The target is the C2 domain of extended synaptotagmin-1 from the rat, *Rattus norvegicus*.

Target sequence: PLGQVKLTVWYHSDEQKLISIIHSCRALRQNGRDLPDPYVSVLLLPDKNRGTKRKTSQKKRTLNPEFNERFEWDLPLDGTLRRKLDVSVKSNSSFMSRERELLGKVQLDLAEIDLSQGAAQWY

Starting nanobody, the first incumbent: EVQLVESGGGLVQAGGFLRLSCELRGSTFENKAMAWFRQAPGKEREFVAGMGLLPLYLEFVKGRFTISRDNAKSTVYLQMSSLKPEDTAIYFCARTRSGGLSIRRLNNYYWGRGTQVTVSS

Predicted starting complex, target first:
């Protein structure tokens, strides 16, 4: 089975912000003998001017990285509900390669989830 | 049996104020998510504001409406200010049946009978 990512996502109406915390991943796949150096890339789709992309720091040689990194997007709730949060777990290959390897991906339809709770969940 | 009783509607001039109330009866209040929706003549019922752990508001209410709850009275409120004629509608109180607050899924709620809000110019 594919790995999982633990995150929160909620909307803060007073600040007009969508907020997500990327907590950790678990049980990421290992392609080949080397452990990956994972990071998580998030963006809102559609991403008109490529201004929504955010990335965690990279963790070295692990299938179970912990990040606990917070990201924010300034937009109204109406706009938020028309978008999806695209969460991709990637790795820069172990040393000399510049190729990025996708380890997992999930898209969250922001209109289908409860943005009022702020509880962490595995996806 | 779940019962939602709205009150506080009425006729008000543009720029005015109203405070809608909704009391939950016949069920435990147990921190269930509550919401206000509205429906103008000829239009579909639309989300206005909701209260799970945190409040949610659609942008058209930005700064004009405030949702709050009083757990001791099993009551949720919608404080409405700076009212405009386009706010004229029947306002419905709603409580989630299961799960969390949903803006799209109208069948996720128990509904009140609604209270009319009319804003004259």
């Amino acid at each position: 089975p594919l790995g999982q990512v633990k995150l929160t996502v909620w909307y803060h109406s007073d600040e007009q912000k969508l907020i997500s915390i990327i907590h950790s991943c678990r049980a990421l796949r290992q392609n080949g003998r080397d452990l990956p150096d994972p990071y998580v890339s998030v963006l809102l789709l559609p991403d008109k001017n490529r201004g929504t992309k955010r990335k965690t720091s990279q963790k070295k040689r692990t299938l179970n990285p912990e990040f606990n990194e917070r990201f924010e997007w300034d937009l109204p709730l109406d706009g938020t509900l028309r978008r999806k949060l695209d969460v991709s777990v990637k790795s820069n290959s172990s040393f000399m390669s510049r190729e990025r390897e996708l380890l997992g991906k999930v898209q969250l339809d922001l209109a289908e989830i409860d943005l009022s709770q702020g509880a962490a969940q595995w996806y | 049996e779940v019962q939602l009783v709205e009150s506080g509607g009425g006729l008000v001039q543009a720029g005015g104020f109203l405070r809608l109330s909704c009391e939950l009866r016949g069920s435990t209040f147990e921190n269930k998510a509550m919401a206000w929706f509205r429906q103008a003549p000829g239009k579909e019922r639309e989300f206005v504001a909701g209260m799970g752990l945190l409040p949610l508001y659609l942008e058209f209410v930005k700064g004009r409406f405030t949702i709050s709850r009083d757990n001791a009275k099993s009551t949720v409120y919608l404080q409405m200010s700076s009212l405009k004629p386009e706010d004229t509608a029947i306002y419905f109180c709603a409580r989630t049946r299961s799960g969390g607050l949903s803006i799209r899924r109208l069948n996720n709620y128990y509904w009140g009978r609604g209270t009319q809000v009319t804003v004259s110019s």

Both the structures and the binding outcomes described here were computed by structure prediction; none was measured in an assay. Residues are numbered sequentially along each chain as shown.

The first variant carried a replacement in CDR3, Arg105 to Lys. Introduced into the incumbent, it produced no net change in predicted binding to the target, and the incumbent stayed as it was. Arg105 had formed a salt bridge with the target's Glu112. The position of Lys105 was not predicted with confidence, so whether that bridge survived is unknown. Lysine does keep the positive charge, which may be why so little was lost opposite an acidic residue.

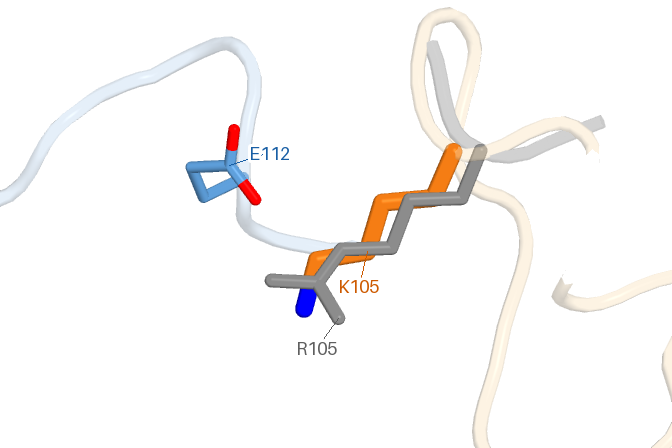
Close-up of Arg105 to Lys beside the target's Glu112, with the old side chain in gray, the new one in orange and the target in blue. Here and below, any dashes link polar atoms that lie close in one sampled model; only those that persist from model to model count as bonds in the text.

The next variant combined two replacements, Gly52 to Ser in CDR2 and Thr96 to Arg in CDR3. Put simply, the pair was predicted to make the binder hold the target more tightly, and both were carried forward. Gly52 had made only slight contact with the target's Ser116 and Gln117. Ser52 packed against both, and its side chain hydrogen-bonded to the target's Asp114 and Ser116, while its backbone also bonded to Ser116. Position 96 had no lasting contact with the target before or after. Elsewhere, the binder's Leu56 exchanged packing on the target's Leu115 for packing on Leu77, and Arg104 lost a salt bridge with Asp109. A small hydroxyl side chain suits this polar stretch of the target, so Ser52 is the likelier contributor, but the two replacements were never separated.

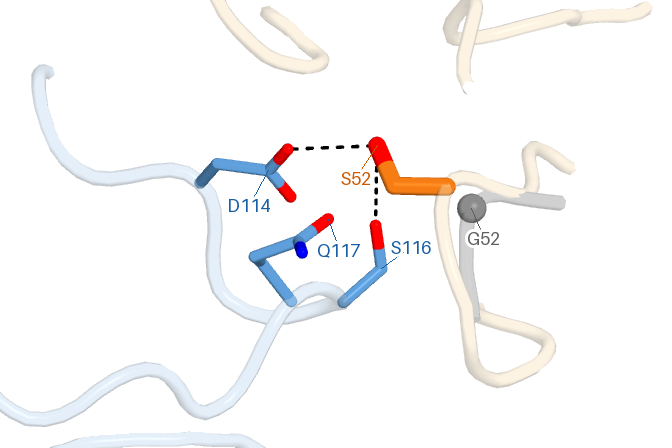
Close-up of Gly52 to Ser near the target's Asp114, Ser116 and Gln117.

Leu101 to Gln, in CDR3, followed. Its consequence for complex formation with the target was a predicted loss, and the incumbent was kept. Leu101 had used its backbone to hydrogen-bond to the target's Asp114. The model could not place Gln101 reliably, so the fate of that bond is unclear. Glutamine has a backbone capable of the same kind of bond, so the known contacts do not explain the result. The replacement did exchange a greasy side chain for a polar one, and that may have suited the loop less well.

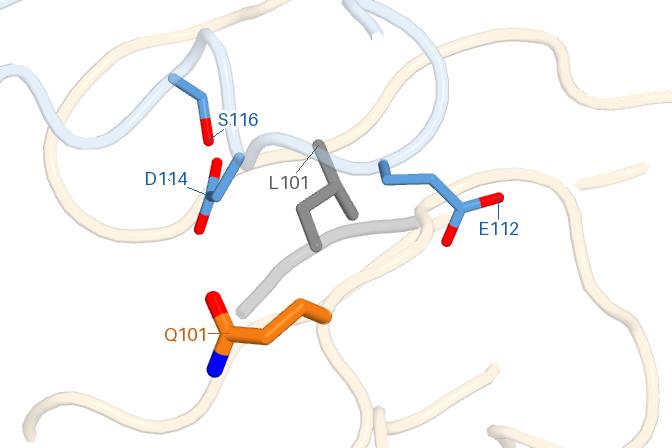
Close-up of Leu101 to Gln, laid onto the earlier design's pose, with the target's Glu112, Asp114 and Ser116.

The next variant returned to CDR2 with Leu58 to Glu. It was predicted to bind the target about as tightly as the incumbent, which was therefore retained. Leu58 had packed on the target's Leu77, one hydrophobic side chain against another. Glu58 had no lasting contact with the target, and the binder as a whole was predicted in a different pose. Because the pose changed, the loss of this one contact cannot be weighed by itself; contacts formed elsewhere may have made up for it.

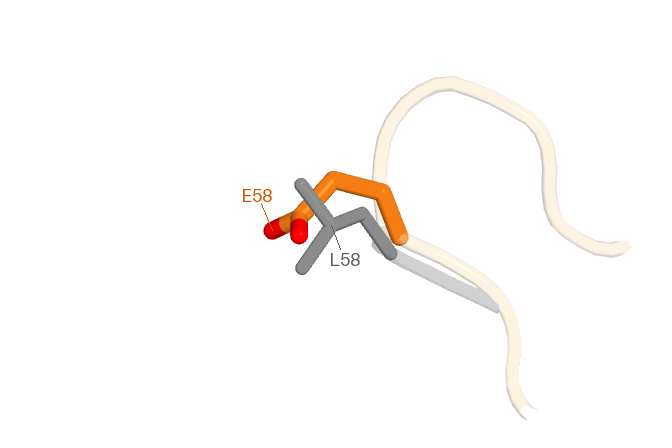
Close-up of Leu58 to Glu, with the old binder laid onto the new pose and no target residue close enough to be drawn.

Leu53 to Asp, also in CDR2, was tried next. Introduced into the incumbent, it produced a gain in predicted binding, and Asp53 was carried forward. The hydrogen bond between the backbone of residue 53 and that of the target's Ser116 was present before and after. What Asp53 added was packing on the target's Gln117, while the neighboring Ser52 gave up its own packing there. An acidic, polar side chain probably suits this polar part of the target better than leucine does.

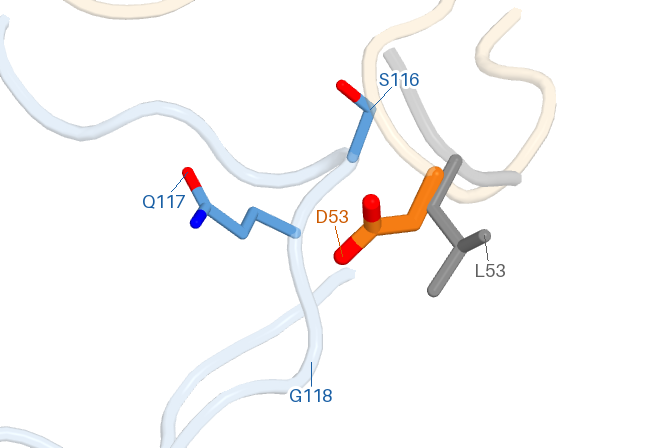
Close-up of Leu53 to Asp near the target's Ser116, Gln117 and Gly118.

Another variant joined Leu58 to Glu in CDR2 with Arg97 to Ser in CDR3. Put simply, the pair was predicted to make this binder hold the target far less tightly, and neither was kept. In the incumbent, Leu58 packed on the target's Leu77, whereas Arg97 had no lasting contact with the target. Neither new side chain could be placed with confidence. The target's acidic Asp78 lies close to the binder's Glu59, so a further negative charge at position 58 may have been unwelcome, but this variant alone cannot assign the loss to either replacement.

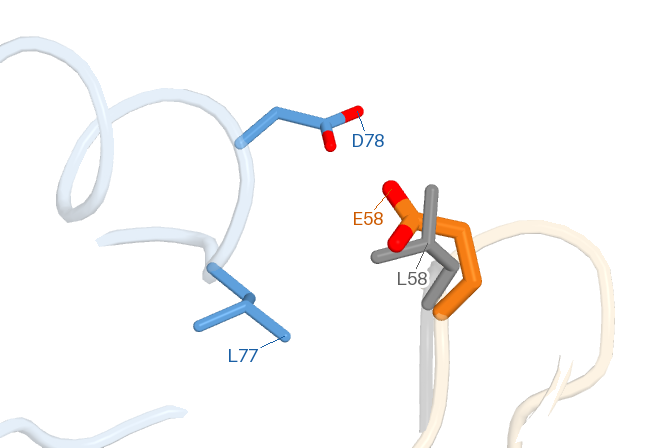
Close-up of Leu58 to Glu, laid onto the earlier design's pose, with the target's Leu77 and Asp78.

Leu58 to Glu was then made alone in the same incumbent. The consequence for complex formation was again a large predicted loss, and the incumbent stood. The packing of Leu58 on the target's Leu77 was once more at stake, and Glu58 again had no dependable placement. This isolates the replacement: glutamate at position 58 was enough to cause a large loss in this background. The same replacement had been neutral when residue 53 was leucine. With Asp53 present, the extra negative charge may have been harder to accommodate.

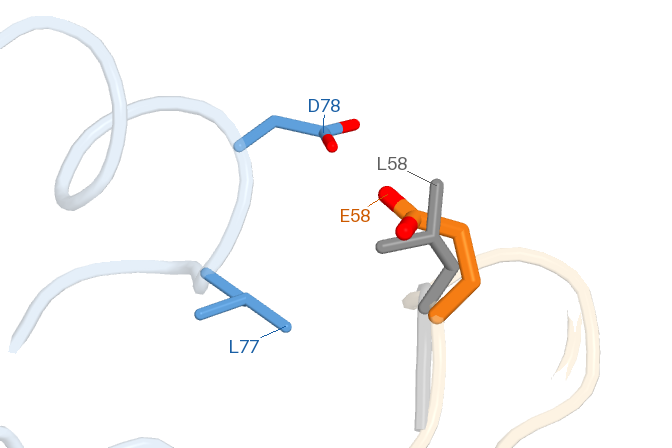
Close-up of Leu58 to Glu as a single replacement, laid onto the earlier design's pose, with the target's Leu77 and Asp78.

Two CDR2 replacements came together in the next variant, Asp53 to Leu and Leu58 to Ala. It was predicted to bind the target more tightly than the incumbent, and both were carried forward. Leu53 kept the backbone-to-backbone hydrogen bond with the target's Ser116 and the packing on Gln117, and Ser52 packed on Gln117 again. Ala58, much smaller than leucine, no longer reached the target's Leu77. The contacts do not account for a gain, since a hydrophobic one disappeared and little replaced it. Nor does this variant show which replacement was responsible.

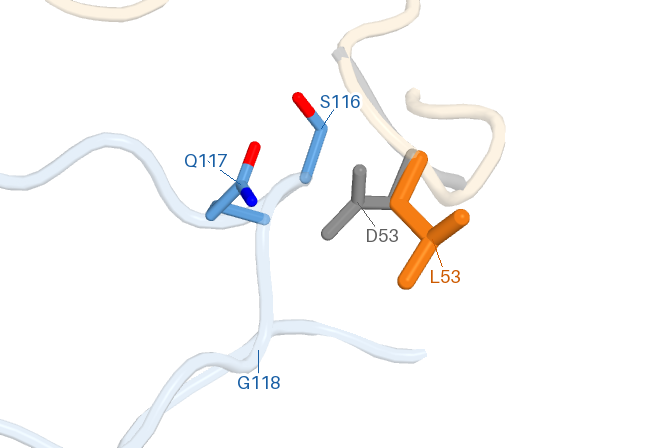
Close-up of Asp53 to Leu near the target's Ser116, Gln117 and Gly118.

Glu59 to Val, still in CDR2, came next. Introduced into the incumbent, it produced no net change in predicted binding, and Glu59 was retained. The glutamate had packed on the target's Pro76 and Asp78, and its side chain had hydrogen-bonded to the backbone of Leu77, despite sitting near the like charge of Asp78. Val59 packed on Leu77 and Asp78 instead. The lost hydrogen bond may have been balanced by removing two neighboring negative charges from each other and by the new hydrophobic contact.

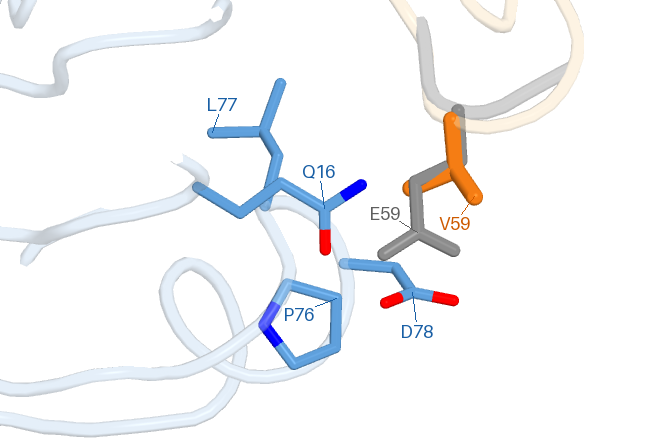
Close-up of Glu59 to Val near the target's Gln16, Pro76, Leu77 and Asp78.

The following variant paired Ser52 to Thr in CDR2 with Arg105 to Ser in CDR3. Put simply, the pair was predicted to make the binder hold the target far less tightly, and it was set aside. Ser52 had hydrogen-bonded to the target's Asp114 and Ser116 and packed on Ser116 and Gln117; Thr52 made only glancing contact with Ile113 and Asp114. Arg105 had bridged to the target's Glu112, while Ser105 had no lasting contact. The pose shifted too. Threonine is bulkier than serine, and serine lacks arginine's charge, so either replacement could have contributed; the loss cannot be divided between them.

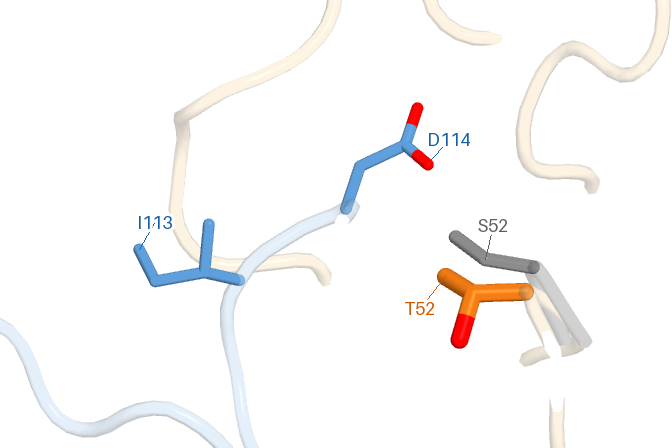
Close-up of Ser52 to Thr, with the old binder laid onto the new pose, near the target's Ile113 and Asp114.

Ser52 to Tyr and Glu59 to Phe, both in CDR2, were then tried together. The consequence for complex formation was a large predicted loss, and the incumbent remained. At stake were the hydrogen bonds of Ser52 to the target's Asp114 and Ser116, and that of the Glu59 side chain to the backbone of Leu77. Neither aromatic replacement was placed with confidence, so no new contacts can be described. Both are large, and a site occupied by a small serine may have had no room for tyrosine, but the two effects were not separated.

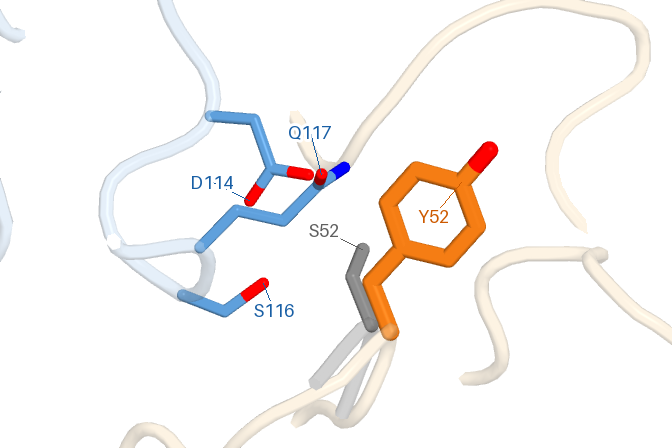
Close-up of Ser52 to Tyr near the target's Asp114, Ser116 and Gln117.

Leu101 to Pro brought the work back to CDR3. This variant was predicted to bind the target far less tightly than the incumbent, which was kept. Leu101 still supplied a backbone hydrogen bond to the target's Asp114, and the placement of Pro101 was not dependable. Proline stiffens the backbone and lacks its N–H, so a disturbed loop is a plausible cause. That cannot be the whole account of this position, because glutamine, which has neither feature, was also predicted to weaken binding.

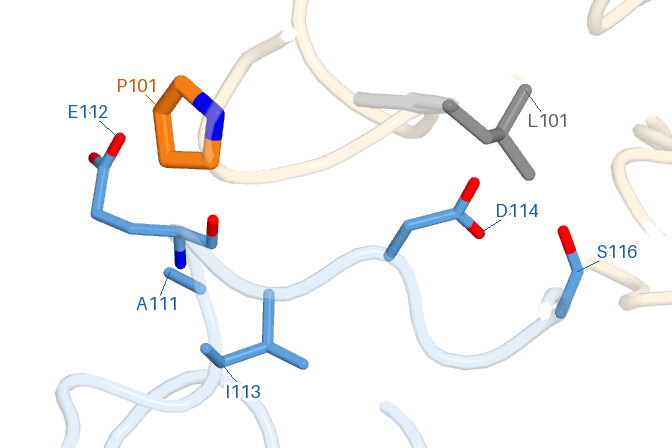
Close-up of Leu101 to Pro, laid onto the earlier design's pose, with the target's Ala111, Glu112, Ile113, Asp114 and Ser116.

In CDR2, Tyr57 to Leu was next. Introduced into the incumbent, it produced no net change in predicted binding, and Tyr57 stayed. The tyrosine had bonded to the target's Ser13 through its backbone and packed on the same residue. Leu57 did both as well. The aromatic ring and hydroxyl group therefore seem to matter little here, probably because the hydrogen bond belongs to the backbone.

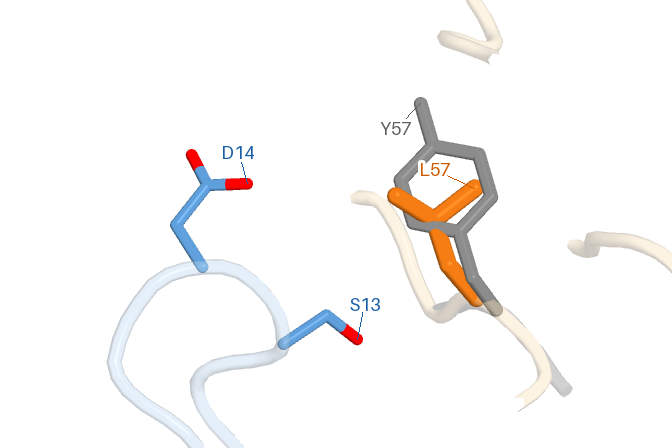
Close-up of Tyr57 to Leu near the target's Ser13 and Asp14.

Leu53 to Asp was now made again, this time with Ala58 in place. Put simply, it was predicted to make the binder hold the target more tightly, and Asp53 was carried forward. The backbone bond to the target's Ser116 and the packing on Gln117 both persisted. The aspartate side chain added a hydrogen bond to the backbone of the target's Gly118, something leucine's side chain cannot do, while Ser52 again lost its packing on Gln117. The added polar contact is a reasonable explanation for the gain.

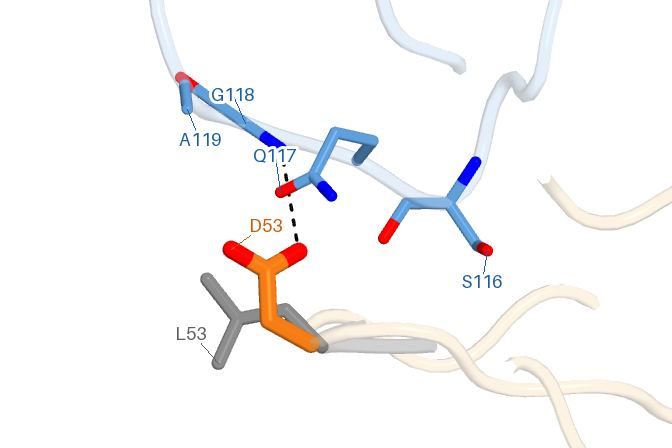
Close-up of Leu53 to Asp near the target's Ser116, Gln117, Gly118 and Ala119.

Arg104 to Lys, in CDR3, was also tested. The consequence for complex formation was no predicted difference, and Arg104 was kept. The arginine had packed on the target's Ala111; Lys104 made only a slight approach to Leu81. Both side chains are long and positively charged, which may be why the exchange cost so little.

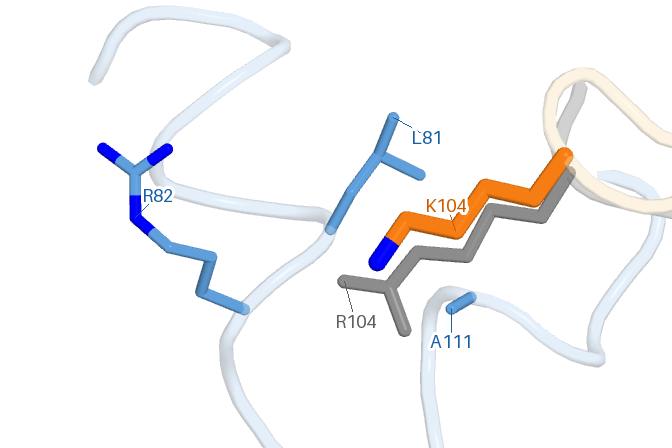
Close-up of Arg104 to Lys near the target's Leu81, Arg82 and Ala111.

The overall best was thus the incumbent with Asp53 restored. It differs from the starting nanobody by Gly52 to Ser, Leu53 to Asp, Leu58 to Ala and Thr96 to Arg, and it was predicted to bind far better than that start.

Best design: EVQLVESGGGLVQAGGFLRLSCELRGSTFENKAMAWFRQAPGKEREFVAGMSDLPLYAEFVKGRFTISRDNAKSTVYLQMSSLKPEDTAIYFCARRRSGGLSIRRLNNYYWGRGTQVTVSS

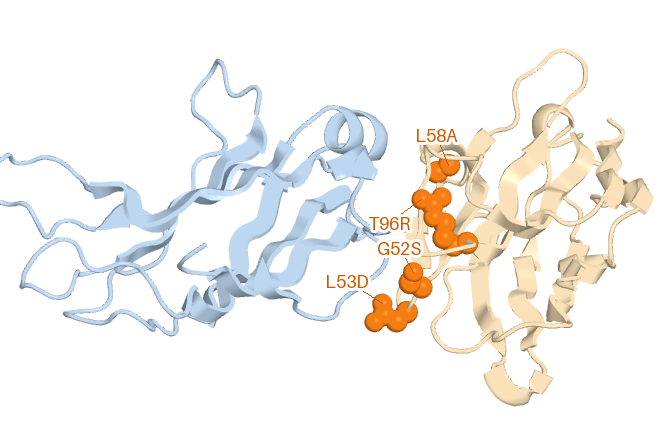
The whole final complex, with the target in pale blue, the binder in pale orange and the side chains that differ from the start as orange spheres.

What this target wants, as far as the predictions show, is a CDR2 loop that is small and polar where it meets Asp114 to Gly118 of the target. At position 52 they favor serine, though its gain arrived together with Arg96, and the losses with threonine and tyrosine each came with a second replacement. At position 53 they favor aspartate over leucine, a preference seen twice in isolation. At position 58 they favor alanine: the best design differs from the earlier Asp53 incumbent only there, and ranked above it through two successive gains. Glutamate at 58 is best avoided beside Asp53.

Around this core, Leu54 packs on the target's Trp10 and Ser116, and Leu56 on Tyr11 and Leu77; neither was varied, so hydrophobic side chains are simply the safe choice. Position 57 tolerates tyrosine or leucine, and position 59 glutamate or valine.

In CDR3, the predictions favor keeping Leu101, since both glutamine and proline weakened binding. Ile103, also never varied, packs on the target's Leu77 and Leu81. Positions 104 and 105 accept either arginine or lysine, and a positive charge at 105 makes sense opposite Glu112, although its removal was tested only alongside a change at 52.